Binder design against the bacterial periplasmic mercury ion-binding protein

Target sequence: MKATLRTVIFAGTLLTTTSAFAGEQTVTLEVSGMTCASCPYIVKQTLAAVDGVTDVEVSFAEKSAVVTYDDSKTEVAALTAATGDMGFPSTVKE

Starting sequence of the 70-residue minibinder: SPSEEERRRIRRMVRIMRNIIRDMRRRIRRRGGDREAEAALDRMERMLDEIERNQIDLRPYMPYFADNLP

The target site combines nonpolar I42, A49, M86 and F88 with aromatic Y41, polar S38, Q45 and T46, the cysteines C36 and C39, and acidic D85. The binder meets it mainly through helices 1 and 3. All substitutions are in the binder. Structures and binding outcomes alike are computed predictions, not measurements.

1. Problem: R9 and R12 in helix 1 respectively form a salt bridge with and graze target D85, while R59 in helix 3 contacts target D85, M86 and G87. How does predicted binding shift, if at all, with R9E, R12K and R59M? Solution: It shifts sharply downward, and no reliable pose emerges. Removing positive charges and adding a negative one beside acidic target D85 probably creates repulsion, though no single substitution can be blamed.

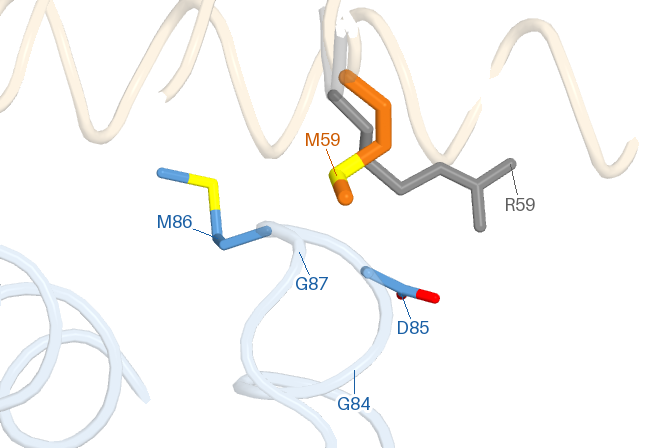
R59M, overlaid on the earlier pose beside target G84, D85, M86 and G87, with the old side chain gray, the new orange and target residues blue. The close-ups each come from a single predicted structure, whose polar contacts are dashed; the text goes by what most predictions agree on, which may be fewer bonds.

2. Problem: R59 lies against target D85, M86 and G87. Does R59K weaken or strengthen predicted binding? Solution: It strengthens it greatly, and this design becomes the running best. K59 still meets target D85 and G87 but leaves M86. Lysine keeps the positive charge with a smaller tip, which may fit this edge of the site better.

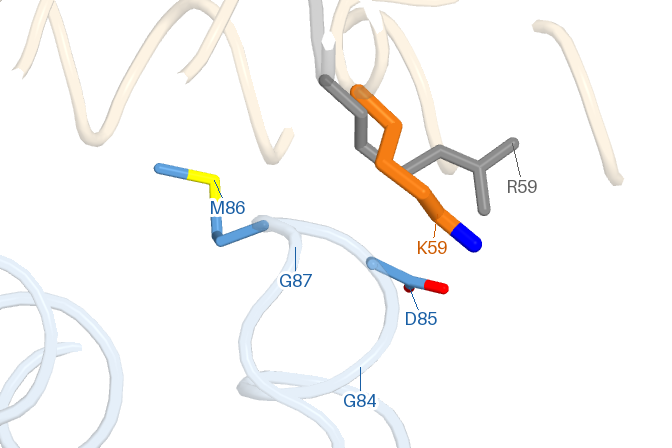
R59K beside target G84, D85, M86 and G87.

3. Problem: I20 in helix 1 touches target Y41, I42 and Q45. Is the I20L design expected to gain or lose affinity against the running best? Solution: It loses much predicted affinity, so I20 stays. L20 keeps target Y41 and I42, while target Q45 passes to binder I16. Leucine's different branching may fit poorly, but these modest changes hardly explain so large a loss.

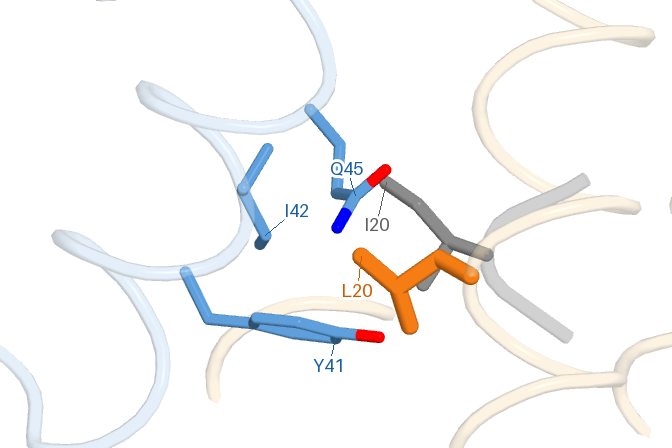
I20L beside target Y41, I42 and Q45.

4. Problem: In helix 1, I16 contacts target T46, A49 and M86, and R27 contacts target Y41. A66 in helix 3 makes a backbone hydrogen bond to target S38. What do I16Y, R27V and A66I do to predicted binding? Solution: They weaken it severely, leaving no trustworthy pose. The larger residues at 16 and 66 may crowd the interface.

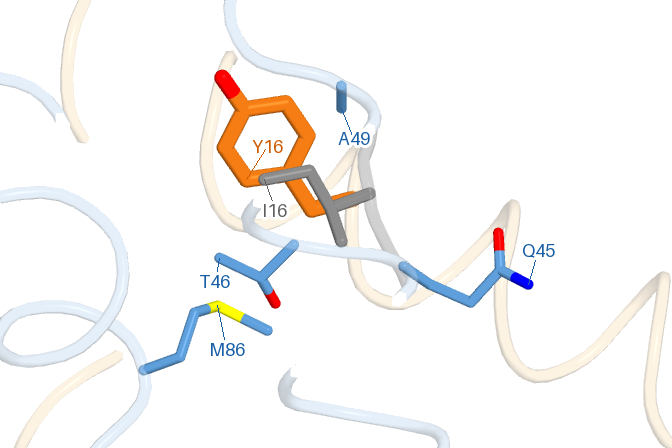
I16Y beside target Q45, T46, A49 and M86.

5. Problem: A66 hydrogen-bonds through its backbone to target S38. Which way, if any, does modelled binding move with A66F alone? Solution: It moves far downward, and the binder cannot be placed with confidence. A phenyl ring probably needs more room than exists where the backbone comes so close to the target.

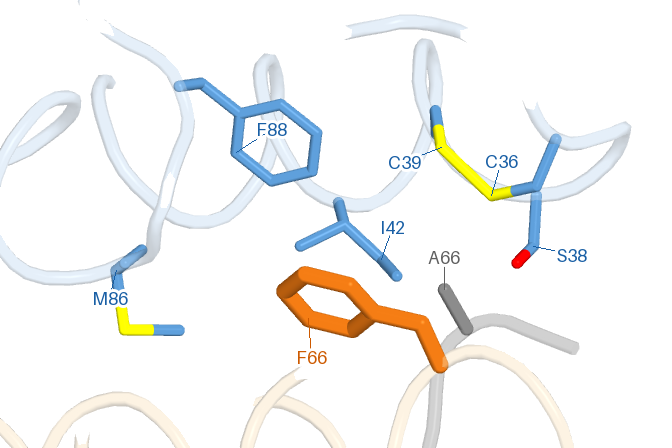
A66F near target C36, S38, I42 and F88.

6. Problem: M13 in helix 1 rests on target D85 and M86, R27 meets target Y41, and A66 bonds to target S38. Do M13I, R27V and A66F weaken or strengthen predicted binding? Solution: They weaken it greatly. I13 keeps the same partners, and V27 has no stable one. F66 reaches target I42, M86 and F88 without the hydrogen bond, while binder K59 loses its contacts and binder M62 leaves target I42. This suggests that helix 3 is displaced.

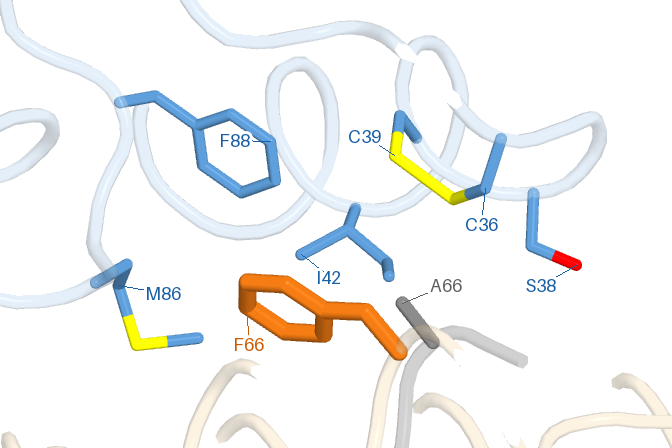
A66F among target S38, I42, M86 and F88.

7. Problem: R9 pairs with target D85, and A66 bonds to target S38. Does the design with R9I and A66T gain or lose predicted affinity? Solution: It loses heavily. I9 only brushes target D85, T66 lies against target C36 and C39, and binder I16 adds target Q45. The new packing apparently cannot replace the salt bridge and hydrogen bond lost together.

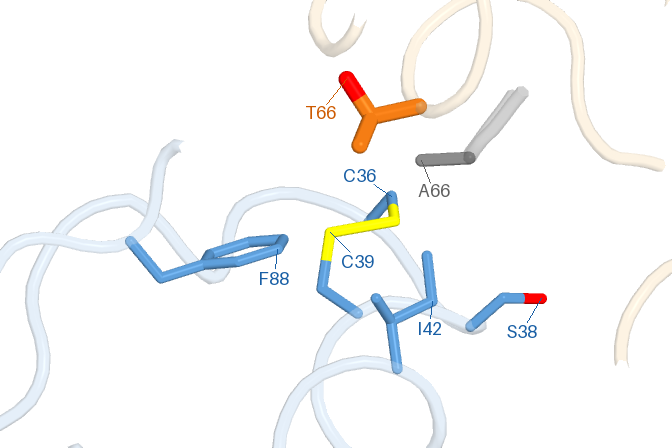
A66T near target C36, S38 and C39.

8. Problem: M13 contacts target D85 and M86. What does M13I alone do to predicted binding? Solution: It weakens it, so M13 stays. I13 touches the same residues, and binder M62 gains target F88, so the contacts offer no clear explanation. Branched isoleucine may settle less easily here than flexible methionine.

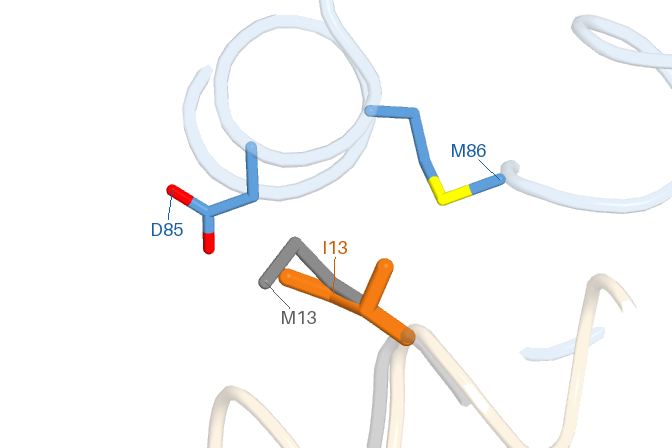
M13I beside target D85 and M86.

9. Problem: A66 has its backbone hydrogen bond to target S38. How, if at all, does predicted binding shift with A66L? Solution: It shifts steeply downward. L66 touches target F88, but the hydrogen bond disappears, binder K59 leaves target G87, and binder M62 leaves target I42. Extra bulk again seems to unseat helix 3.

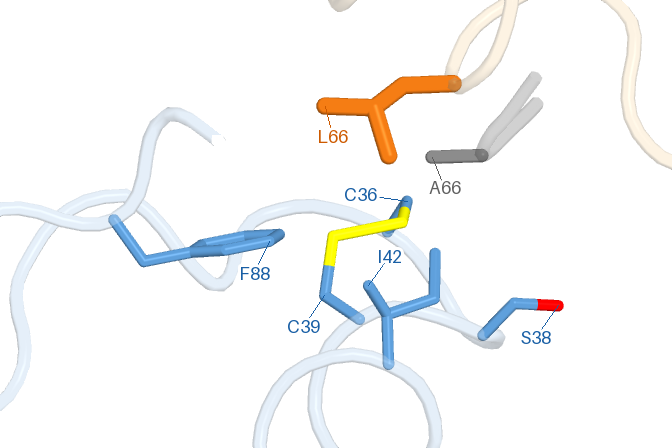
A66L near target S38, I42 and F88.

10. Problem: N54 in helix 2 has no lasting target contact, and D67 in helix 3 just grazes target C36. Do N54R and D67H weaken or strengthen predicted binding? Solution: They strengthen it, and both join K59 in the running best. Neither new residue holds a target contact in this model, so direct packing does not explain the gain. A more positive overall charge might contribute.

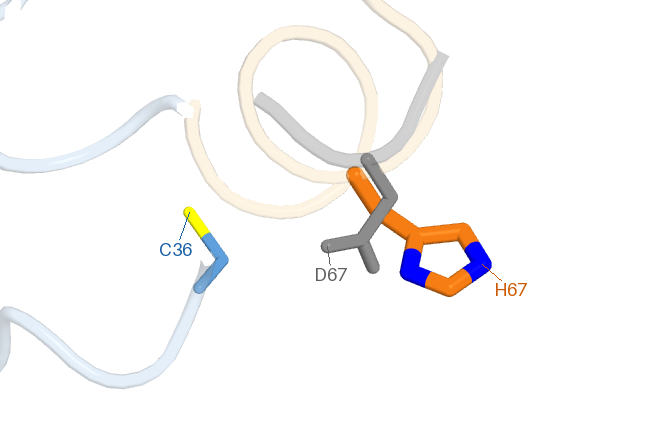
D67H near target C36.

11. Problem: K59 contacts target D85 and G87, and L69 in the binder's tail contacts target S38 and I42. Is predicted affinity gained or lost with K59T and L69I? Solution: Much is lost. T59 hydrogen-bonds to the backbone of target D85, and I69 keeps the same partners. Losing a long, positive side chain near the acid is a plausible cause, though L69I may share the blame.

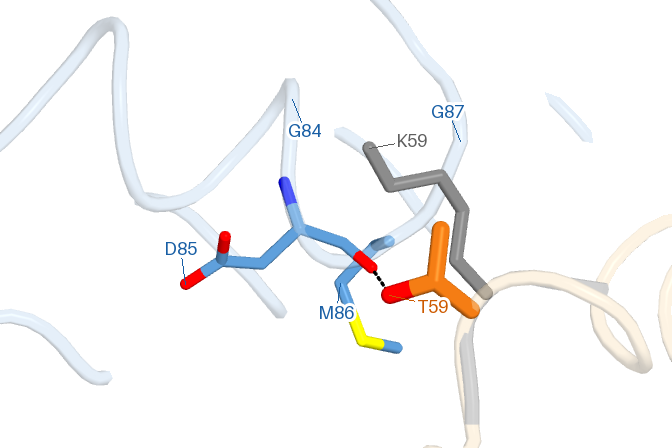
K59T beside target G84, D85, M86 and G87.

12. Problem: M13 meets target D85 and M86, I20 meets target Y41, I42 and Q45, and R27 now only skims target Y41. What do M13S, I20V and R27V do to predicted binding? Solution: Nothing notable; it holds about steady, and the running best is unchanged. S13 keeps only faint contacts, V20 retains target Y41 and Q45, V27 has no stable partner, and binder R9 loses its salt bridge. Binder M17 picks up target I42, which may partly compensate.

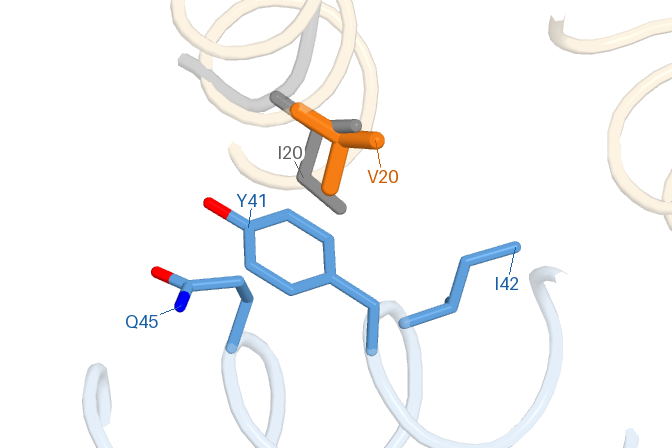
I20V beside target Y41, I42 and Q45.

13. Problem: M24 in helix 1 leans on target Y41, while E4 in that helix and Q55 in a loop have no regular target partner. How does modelled binding respond to E4A, M24I and Q55G? Solution: It shifts upward, and all three are carried forward. None of the new residues consistently touches the target, so contacts leave the gain unexplained. Alanine suits helices and glycine eases turns, so the binder's own fold may benefit.

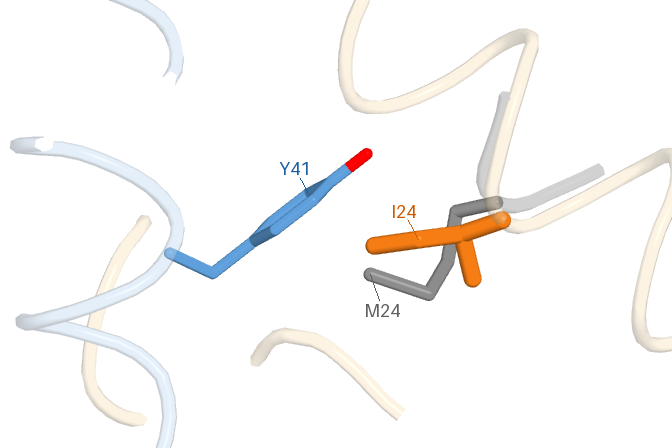
M24I near target Y41.

14. Problem: M17 in helix 1 touches target M86, A66 bonds to target S38, and H67 now rests on target C36. Do M17I, A66V and H67V weaken or strengthen predicted binding? Solution: They weaken it greatly. I17 keeps target M86, V66 trades the hydrogen bond for contact with target C36 and I42, and V67 disengages. Binder M62 also loses target I42, consistent with crowding at position 66, although that substitution is not isolated.

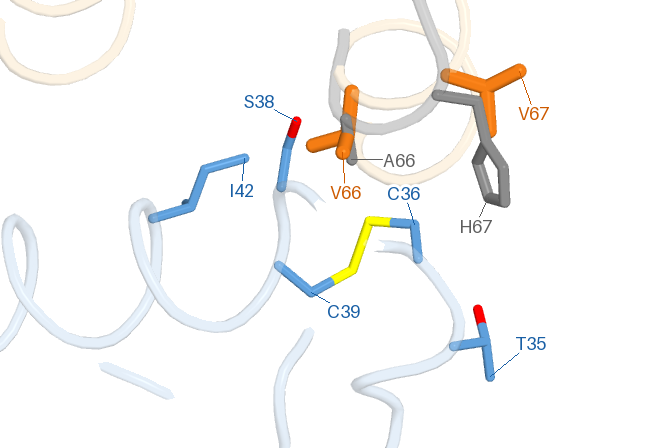
A66V and H67V near target C36, S38, C39 and I42.

15. Problem: In helix 3, M62 covers target I42 and M86, A66 bonds to target S38, and H67 touches target C36. Does the design with M62I, A66I and H67K gain or lose predicted affinity? Solution: It loses a great deal. I62 keeps only target M86, I66 meets target C36, I42 and F88, and K67 has no lasting contact. Binder M17, K59 and L69 lose target M86, G87 and S38 respectively, suggesting a disturbance across the interface.

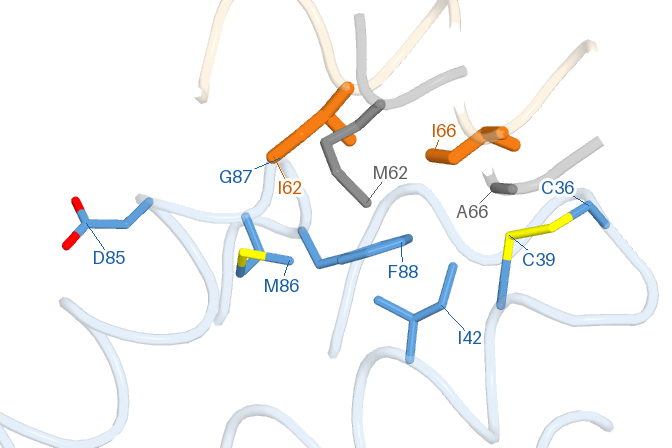
A66I and M62I near target C36, I42, M86 and F88.

16. Problem: R9 forms a salt bridge with target D85, and H67 contacts target C36. What do R9L and H67F do to predicted binding? Solution: They weaken it sharply. L9 still touches target D85 but cannot pair with its charge, and F67 only brushes target C36 and S38. A nonpolar residue against the acid, looser packing at 67, or both may be responsible.

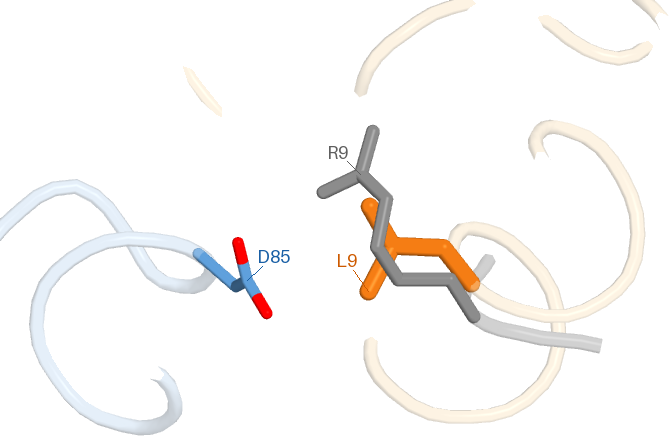
R9L beside target D85.

17. Problem: K59 meets target D85 and G87, and M62 meets target I42 and M86. Does predicted binding shift with K59T and M62I, and which way? Solution: It shifts far downward. T59 bonds to the backbone of target D85, and I62 exchanges target I42 for F88. Binder M17 loses target M86, and binder L69 loses target S38. Short, branched residues seem to be poor stand-ins for these long, flexible ones.

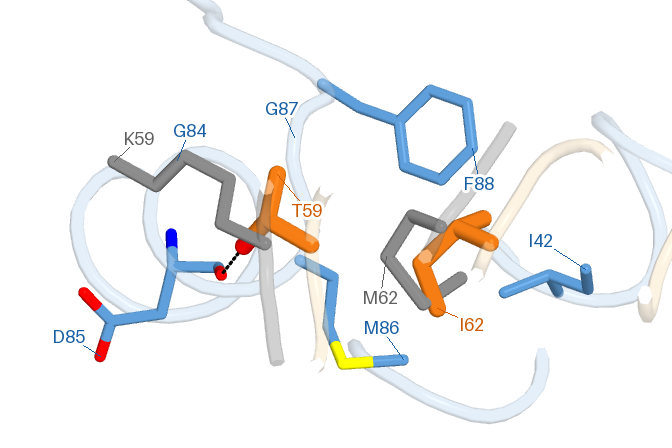
K59T and M62I near target I42, D85, M86, G87 and F88.

18. Problem: M13 touches target D85 and M86, and K59 touches target D85 and G87. Do M13Y and K59R weaken or strengthen predicted binding? Solution: They weaken it greatly, although both positions keep their partners and Y13 adds a hydrogen bond to target D85. Design 2 suggests that restoring arginine is costly, but the effect of tyrosine cannot be separated.

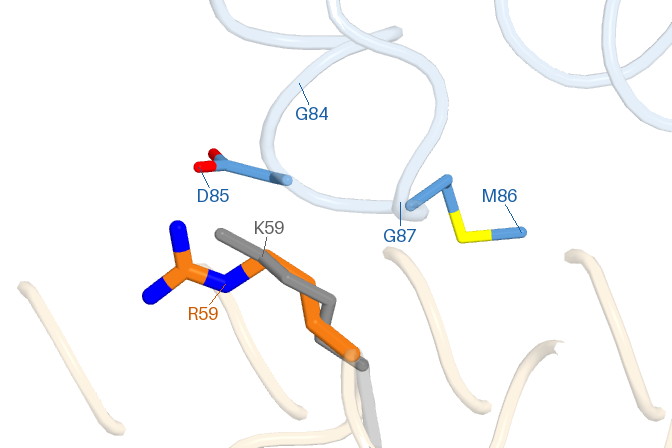
K59R beside target G84, D85, M86 and G87.

The best overall is design 13, which carries E4A, M24I, N54R, Q55G, R59K and D67H. It is predicted to bind far better than the start, with a confidently modelled interface.

Final sequence: SPSAEERRRIRRMVRIMRNIIRDIRRRIRRRGGDREAEAALDRMERMLDEIERRGIDLKPYMPYFAHNLP

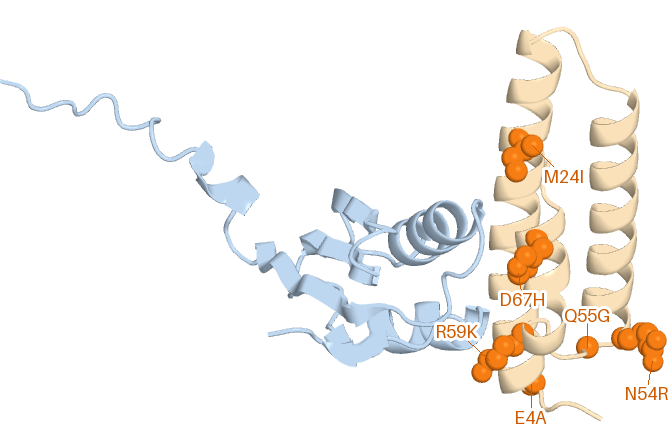
The final complex, with the target pale blue, the binder pale orange and side chains that differ from the start as orange spheres.

The predictions favor a nonpolar binder face in which M13, I16, M17, L58 and M62 surround target M86, while I20, M62 and L69 cover target I42. At the edges, binder D23 hydrogen-bonds to target Y41 and binder H67 rests on target C36. Near target D85 they favor positive side chains, with arginine at 9 and lysine rather than arginine at 59. At 66 they favor alanine, small enough for the backbone to reach target S38.

They disfavor larger residues at 66, isoleucine at 13 and leucine at 20, along with combinations that remove the positive residue at 9 or 59 or put isoleucine at 62. Smaller residues at 13 and 20 are tolerated in one combination, even without the salt bridge. Added contacts alone are a poor guide to predicted affinity, especially when they cost helix 3 its existing ones.